A minibinder against a DUF6475 domain-containing protein

A tyrosine on a loop, with a helical isoleucine, methionine and histidine nearby, marks the site we are looking at. The target is a DUF6475 domain-containing protein from Pseudomonadota, and the binder has 64 residues, with two helices joined by a loop. Every structure and every change in binding here comes from computation, not experiment.

Target sequence: MTENDFEKFRIGLSGVHDFYEKSLSDFTLDLWWNAMKRFDLKAIVEGFNRHVSNPDQGKWMPKPADIIKMIKGGTQDSALIAWAAVDKHLRQVGTYQSIIFDDPLIHRVLSDMGGWILLGTKKDEEWPFVAKEFEARYRGYKSRNEIPDYPSHLIGIAEMHNAKENFRIDPPFLAGNREKALMVYKGGNDHPELENGIGMQRFQKDLVNSVGSICNLDKEDAA

Starting binder: MKSELDLSPERAMRLHRELQEALRQDPDYDPMDPESRKPYEPRFEEAREAARQFLEAYEARRAQ

Modelled complex:
């Protein structure tokens, strides 16, 4: 904030104190101003709005640290974090092995965009546009504040080929938090309309029990 | 008739499996570091093309 923002900040802070039935002294105003002046006024107002709407903390008068936490949380874009996870795992494990992310919205968005294998076919010059499309779709689902239908896992080349040829395959890679990824798998719906084409329906049904068993046996730290 | 079903699926699987194993065996590989990826870029490009051919072959069979 600049010095021109001080009066607007004071008025807003006074309104917050009135809402929580607290008085605002000059000393308390100075503490708040010194703690918050490094942030933009718009971000601070949004931080107060998030605090008031928080079901666990919103009944309590916030301290500067509580609003700073809301500002930092609100400036991180969950879609950018989700895309970074996709990008990392594509470059780490590729699309040979099937994958389960610890975020069901990643599964839904990648399925909407043509699936895991197709993502791996995109050229370097396409990659920025793929990222922007993913982020826009992810934000769309995130803003609804509900979990859509999504596939239990994202099928790789080995799994898709093995359904036809009886080759041995690795189990799906568990991306991120292992326990959360297993919960995402269990909450999935392998409905044909979520996958590309009719041929995927039979392929996924034949593998459902196999994937469940593989996820239970996937203990790399046991070596 | 199995139209060229062919060599593309087996080639795609082999290229991706071998690349994945090579990355696992490289202790200095960092998927988020462009310099770390650079030695593997030709193999990534080859694997990407093979995956595209795999999908085309798969969809051609499904459309029969």
């Amino acid at each position: 904030m600049t010095e021109n923002d001080f009066e607007k900040f004071r008025i807003g802070l006074s309104g917050v104190h009135d809402f929580y039935e607290k008085s605002l002294s000059d000393f308390t105003l100075d503490l708040w101003w010194n703690a918050m002046k490094r942030f933009d006024l718009k971000a601070i107002v949004e931080g107060f709005n998030r605090h008031v709407s928080n079901p666990d903390q919103g009944k309590w008068m916030p301290k500067p640290a509580d609003i700073i936490k809301m500002i930092k949380g609100g400036t991180q874009d969950s879609a950018l974090i989700a895309w970074a996870a996709v990008d990392k795992h594509l470059r780490q494990v590729g699309t040979y092995q099937s994958i389960i992310f610890d975020d069901p919205l990643i599964h839904r968005v990648l399925s909407d965009m043509g699936g895991w294998i197709l993502l791996g076919t995109k050229k370097d010059e396409e990659w920025p546009f793929v990222a922007k499309e993913f982020e826009a779709r992810y934000r769309g689902y995130k803003s609804r504040n509900e979990i859509p239908d999504y596939p239990s896992h994202l099928i790789g080349i080995a799994e898709m080929h093995n359904a036809k040829e009886n080759f041995r395959i690795d189990p799906p890679f568990l991306a991120g938090n292992r326990e959360k990824a297993l919960m995402v798998y269990k909450g999935g719906n392998d409905h044909p309309e979520l996958e590309n084409g009719i041929g995927m329906q039979r392929f996924q049904k034949d593998l459902v029990n196999s994937v469940g068993s593989i996820c239970n046996l996937d203990k790399e730290d046991a070596a | 008739m199995k139209s060229e079903l062919d060599l593309s699926p087996e080639r795609a699987m082999r290229l991706h499996r071998e690349l994945q194993e090579a990355l696992r065996q490289d202790p200095d590989y960092d998927p988020m570091d462009p310099e770390s990826r650079k030695p593997y870029e030709p193999r990534f490009e080859e694997a990407r093309e093979a995956a595209r051919q795999f999908l085309e072959a798969y969809e051609a069979r499904r459309a029969q």

The first helix lies against target Tyr96, the loop against target Lys88, Arg91 and Gln92, and the second helix against target Ile117, Thr121 and Met160. Each variant makes substitutions in the best binder so far, which we call the reference.

1. We begin with proline 31 to histidine and leucine 55 to arginine. The proline rests on target Arg91 and Gln92, the leucine on Ile117 and Leu118. The variant underperforms badly in silico, with no reliable placement. A loosened loop or a charge against hydrophobic residues could be responsible.

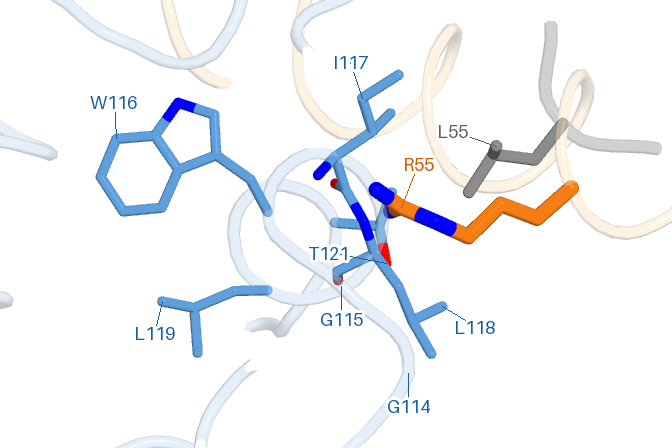
Leucine 55 to arginine near target Ile117 and Leu118, overlaid on the reference pose, with the old side chain gray, the new orange and the target blue. In every panel, a dashed line is a polar contact in that particular model; a bond that most other predictions lack is treated as absent in the text.

2. Next come glutamate 10 to arginine, where the glutamate grazes target His161, and proline 31 to leucine, beside target Arg91 and Gln92. This comes out far behind in the prediction, again without a dependable pose. Suspicion falls on losing the proline, whose ring restrains the backbone.

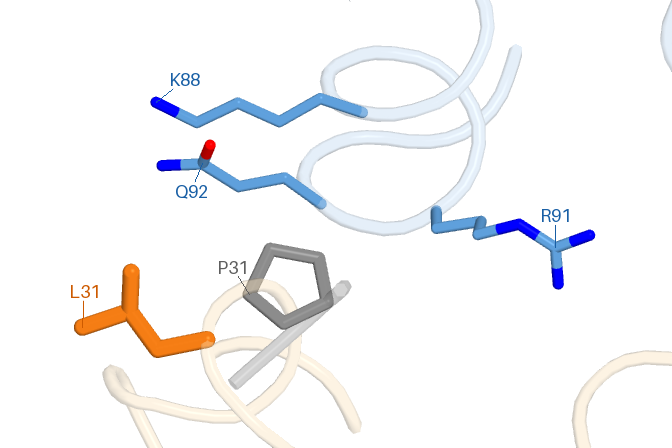
Proline 31 to leucine near target Lys88, Arg91 and Gln92, overlaid on the reference pose.

3. Now take arginine 17 to asparagine, with leucine 55 to arginine. The old residues touch target Tyr96 and the Ile117–Leu118 pair, respectively. The prediction is about level, so the reference stays. Binder Asn17 makes no steady contact, while Arg55 still reaches target Leu118. Since arginine is tolerated here, the proline substitution becomes the likelier problem in variant 1.

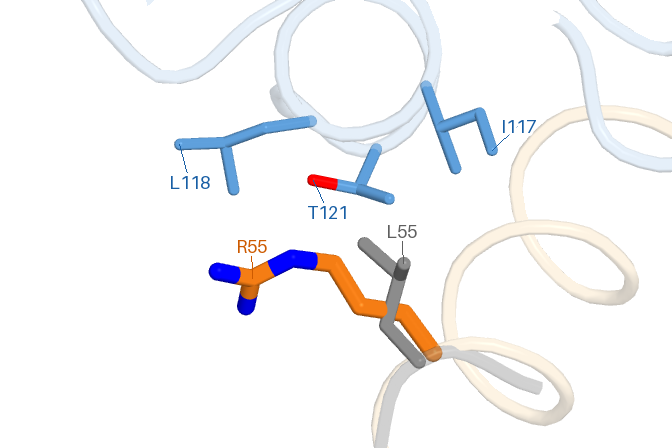
Leucine 55 to arginine beside target Ile117, Leu118 and Thr121.

4. We change glutamate 10 to phenylalanine, at the edge of target His161, and arginine 37 to methionine, where the arginine lies against target Arg91 despite their like charges. The modelled interface deteriorates sharply, leaving no trustworthy pose. Removing an apparent repulsion is not enough, and losing binder Glu10 is now an alternative explanation for variant 2.

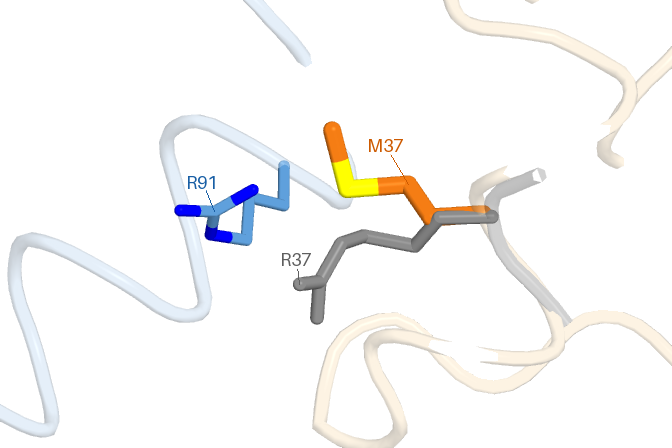
Arginine 37 to methionine beside target Arg91, overlaid on the reference pose.

5. Consider methionine 32 to leucine and arginine 52 to glutamate, at positions touching target Lys88 and Thr121, respectively. The pair outperforms the reference in silico and replaces it. Both contacts persist, and binder Arg48 gains a hydrogen bond to the backbone of target Thr121 and contact with Lys123. An acid may suit this lysine-bearing stretch, though neither substitution is isolated.

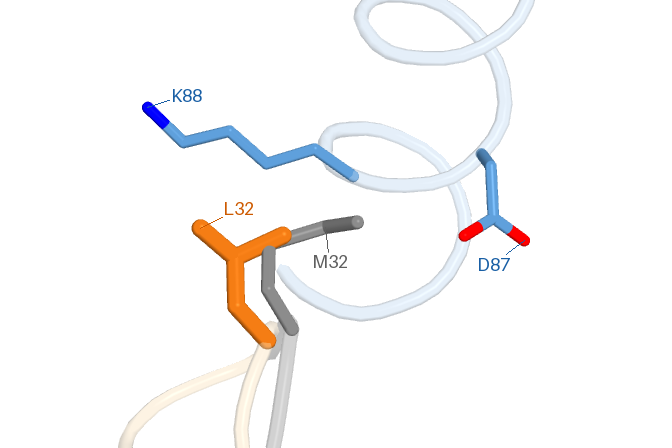
Methionine 32 to leucine beside target Asp87 and Lys88.

6. Here we make one substitution, alanine 47 to arginine, where the alanine has no steady target contact. The modelled interface improves, and we carry the arginine forward. It hydrogen-bonds to the backbone of target Leu90 and Arg91 and lies on Gly94. The pose shifts, and binder His16 bonds to the backbone of target Val93. Carbonyls exposed at a helix end plausibly welcome a long, positive donor.

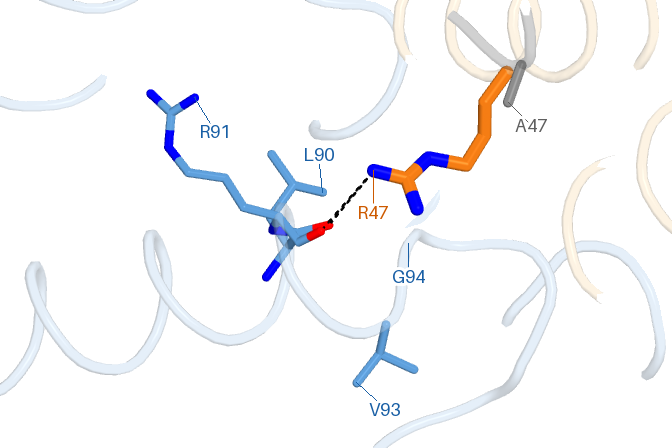
Alanine 47 to arginine beside target Leu90, Arg91, Val93 and Gly94.

7. Then we have methionine 13 to isoleucine and phenylalanine 54 to leucine. The methionine touches target Tyr96, and the ring sits among target Ile117, Ile157, Met160 and His161. The variant falls far behind in the prediction and finds no convincing pose. Leucine may underfill that patch, or branched isoleucine may fit poorly against the tyrosine.

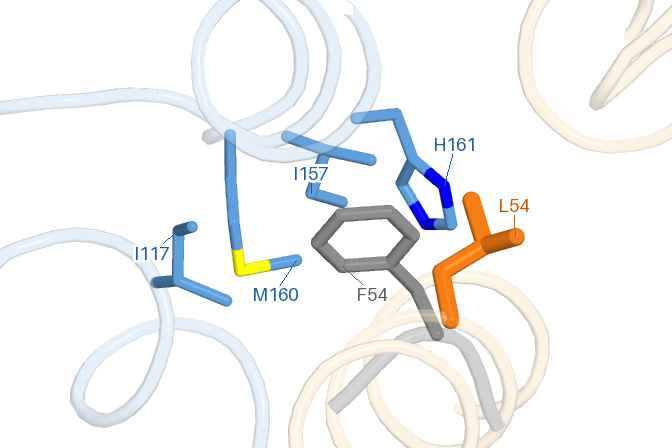
Phenylalanine 54 to leucine among target Ile117, Ile157, Met160 and His161.

8. In the loop, we try tyrosine 29 to leucine and proline 31 to methionine. Both old residues touch target Gln92, and the proline also meets Lys88 and Arg91. In silico, this underperforms severely, and its placement is uncertain. Hydrophobic bulk seems no substitute for proline's shape, although the lost tyrosine may contribute.

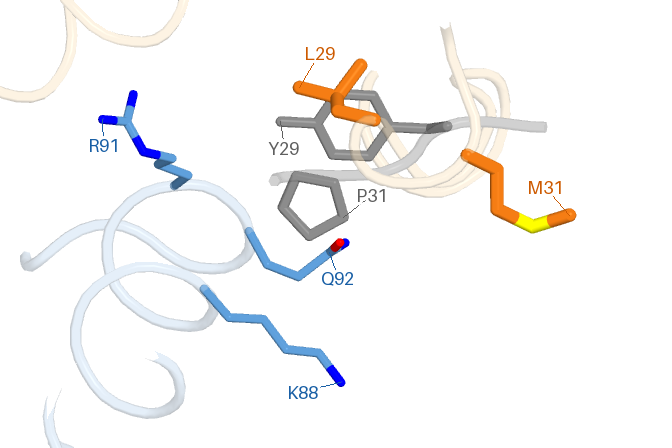
Tyrosine 29 to leucine and proline 31 to methionine near target Lys88, Arg91 and Gln92, overlaid on the reference pose.

9. We pair glutamine 20 to asparagine with arginine 48 to leucine. The glutamine brushes target Gln92 and Val93, while the arginine lies along target Thr121 to Lys123, bonding to the threonine's backbone. The modelled interface deteriorates greatly. Binder Asn20 bonds to the backbone of target Val93, and binder Glu52 forms a salt bridge with target Lys123, but the leucine keeps only Lys123. The arginine's lost reach and hydrogen bond may outweigh those gains.

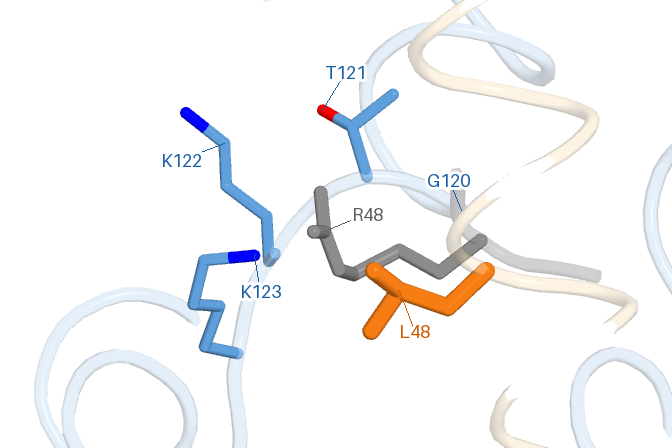
Arginine 48 to leucine beside target Thr121, Lys122 and Lys123.

10. On the second helix, we make glutamate 52 to asparagine and tyrosine 58 to leucine, which start against target Thr121 and Met160, respectively. The prediction puts this far behind. The asparagine keeps its partner, but the pose shifts and the leucine meets target His161 instead. Losing the ring against methionine, often a favorable pairing, is a plausible cause.

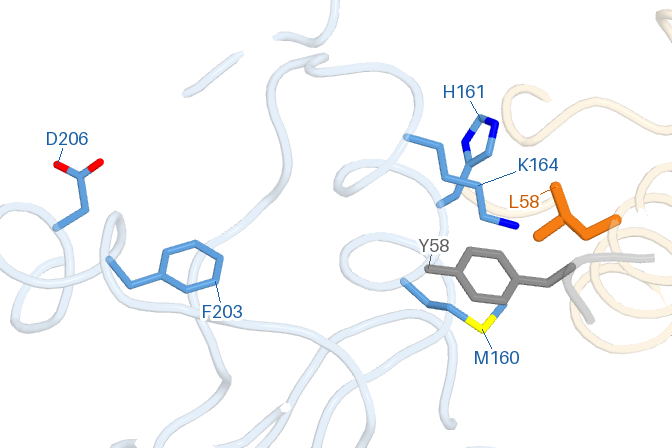
Tyrosine 58 to leucine near target Met160 and His161.

11. Now comes glutamine 20 to glutamate alone, at a position only lightly touching target Gln92 and Val93. It underperforms by a wide margin in silico. The glutamate has no steady contact, and binder Pro31 loses target Lys88. These small changes hardly explain the drop, though a charge unable to donate hydrogen bonds may sit poorly near backbone carbonyls.

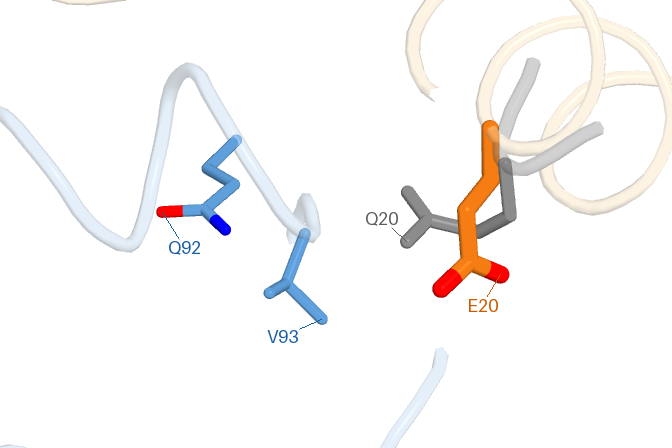
Glutamine 20 to glutamate beside target Gln92 and Val93.

12. We turn to proline 9 to histidine and phenylalanine 54 to tryptophan. Both old residues touch target His161, and the phenylalanine also meets Ile117, Ile157 and Met160. This comes out ahead in the prediction and becomes the reference. The new histidine keeps its contact and hydrogen-bonds to target Tyr96, while the tryptophan retains the patch and bonds to target His161. Rings that both pack and bond seem well suited here, though we cannot divide the credit.

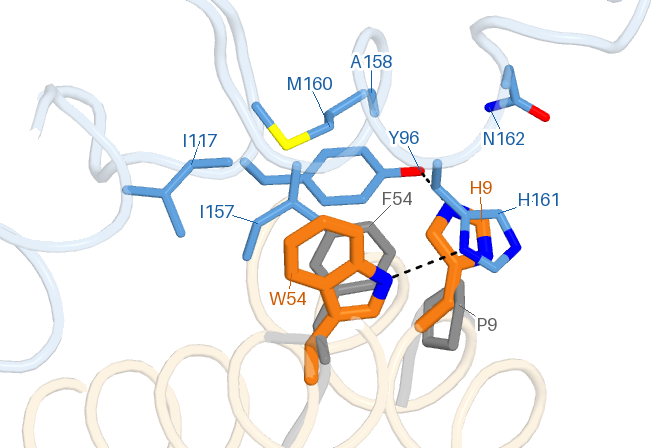
Proline 9 to histidine and phenylalanine 54 to tryptophan around target Tyr96, Ile117, Ile157, Met160 and His161.

13. With leucine 32 to methionine, we restore the original residue against target Lys88. The modelled interface is essentially unchanged, and leucine stays. Methionine additionally touches target Asp87, to no evident benefit. This hints that the glutamate mattered more in variant 5, although the background has since changed.

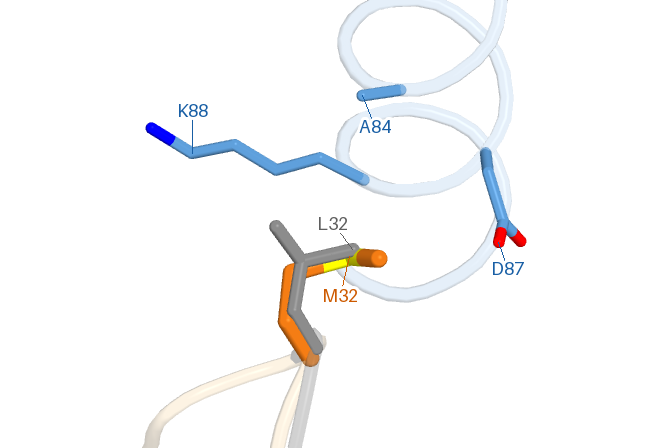
Leucine 32 to methionine beside target Asp87 and Lys88.

14. Next are alanine 51 to valine and leucine 55 to isoleucine. The alanine skims target Thr95, Gly120, Thr121 and Ile157, and the leucine covers target Ile117 and Leu118. In silico it is roughly a tie, so neither is kept. Valine fits against target Ile117, Gly120, Thr121 and Ile157, while isoleucine gives up Leu118. Gain and loss may cancel.

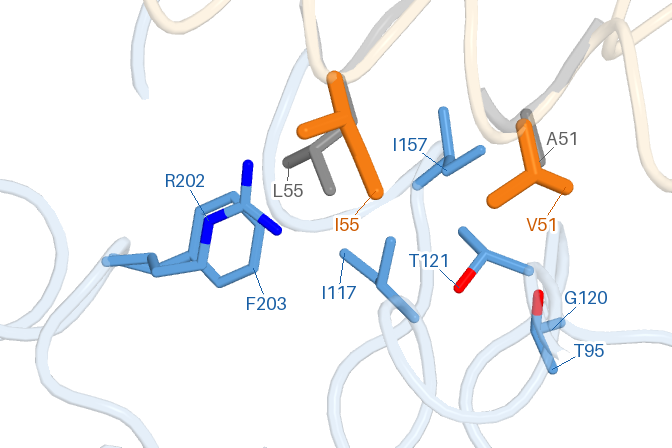
Alanine 51 to valine and leucine 55 to isoleucine near target Ile117, Thr121 and Ile157, with the old binder overlaid on the new pose.

15. We try tyrosine 29 to phenylalanine, where the ring now only grazes target Arg91 and Gln92, and glutamate 52 to aspartate, against target Thr121. The variant draws level in the prediction, and the reference holds. Phenylalanine rests on target Gln92 and aspartate on Thr121, suggesting that the hydroxyl and the acid's length matter little.

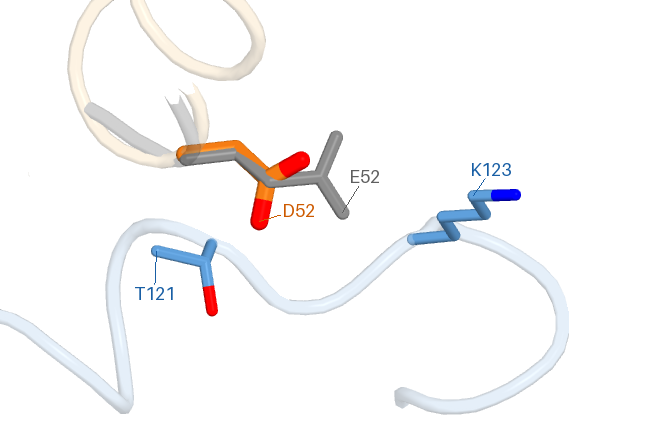
Glutamate 52 to aspartate near target Thr121 and Lys123.

16. Consider two reversions, arginine 47 to alanine and glutamate 52 to arginine. The arginine bonds to the backbone of target Leu90 and Arg91, and the glutamate touches target Thr121. Predicted binding hardly moves, and we keep the reference. Position 47 loses its contacts, while 52 keeps its own. Binder Gln20 now bonds to the backbone of target Gln92 and Val93, and binder Arg48 trades its backbone bond for a salt bridge with target Asp124. These may compensate for undoing earlier gains.

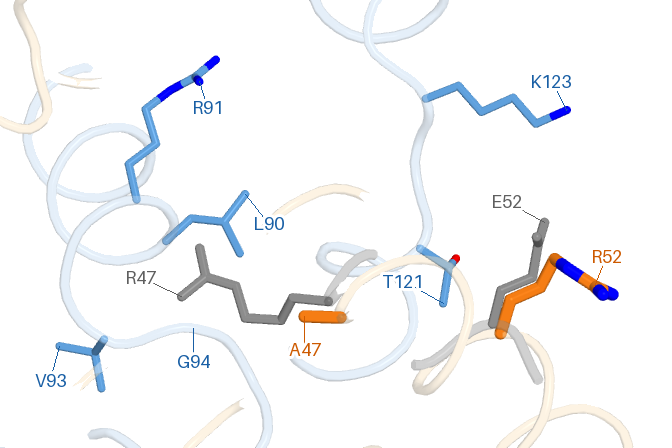
Arginine 47 to alanine and glutamate 52 to arginine near target Leu90, Arg91 and Thr121.

17. We make leucine 32 to tryptophan, against target Lys88, and arginine 48 to asparagine, where the arginine spans target Thr121 to Lys123. The modelled interface deteriorates drastically, with no credible pose. Tryptophan may crowd the loop, but the result also fits variant 9, where shortening position 48 accompanied a large loss.

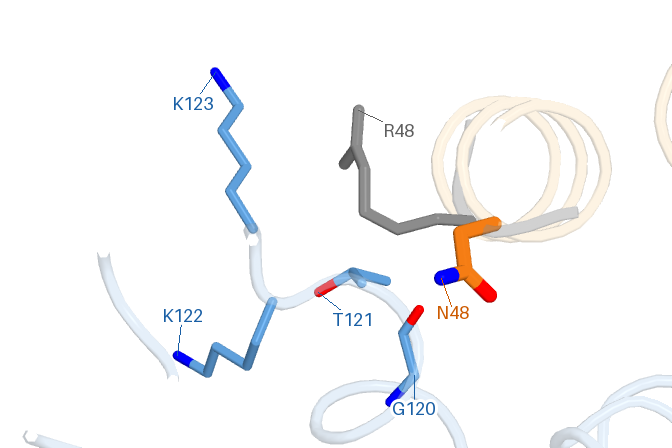
Arginine 48 to asparagine near target Thr121, Lys122 and Lys123, overlaid on the reference pose.

The best design is therefore variant 12, which carries His9, Leu32, Arg47, Glu52 and Trp54. It comes out far ahead of the start in the prediction, with a confidently modelled interface.

Final binder: MKSELDLSHERAMRLHRELQEALRQDPDYDPLDPESRKPYEPRFEERREAAEQWLEAYEARRAQ

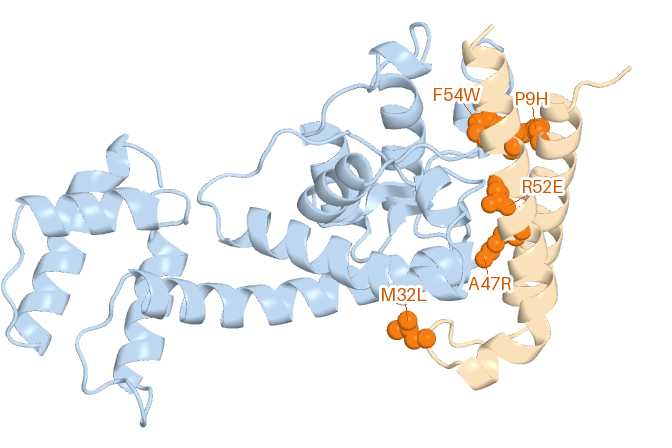
The final complex, with the target pale blue, the binder pale orange and the substituted side chains as orange spheres.

So what does this target want? The predictions favor a large aromatic at binder position 54, filling the patch of target Ile117, Ile157, Met160 and His161, with Tyr58 covering target Met160. They favor binder His9, Met13 and His16 around target Tyr96. They also favor long donors that reach the target's backbone: binder Arg48 above all, and Arg47, which helps alone but can be lost in some combinations.

Binder positions 32, 52 and 55 allow some latitude. The predictions argue against glutamate at 20 and, less directly because those substitutions came in pairs, against replacing binder Pro31 or Glu10, shortening Arg48, or trading the rings at 54 and 58 for leucine.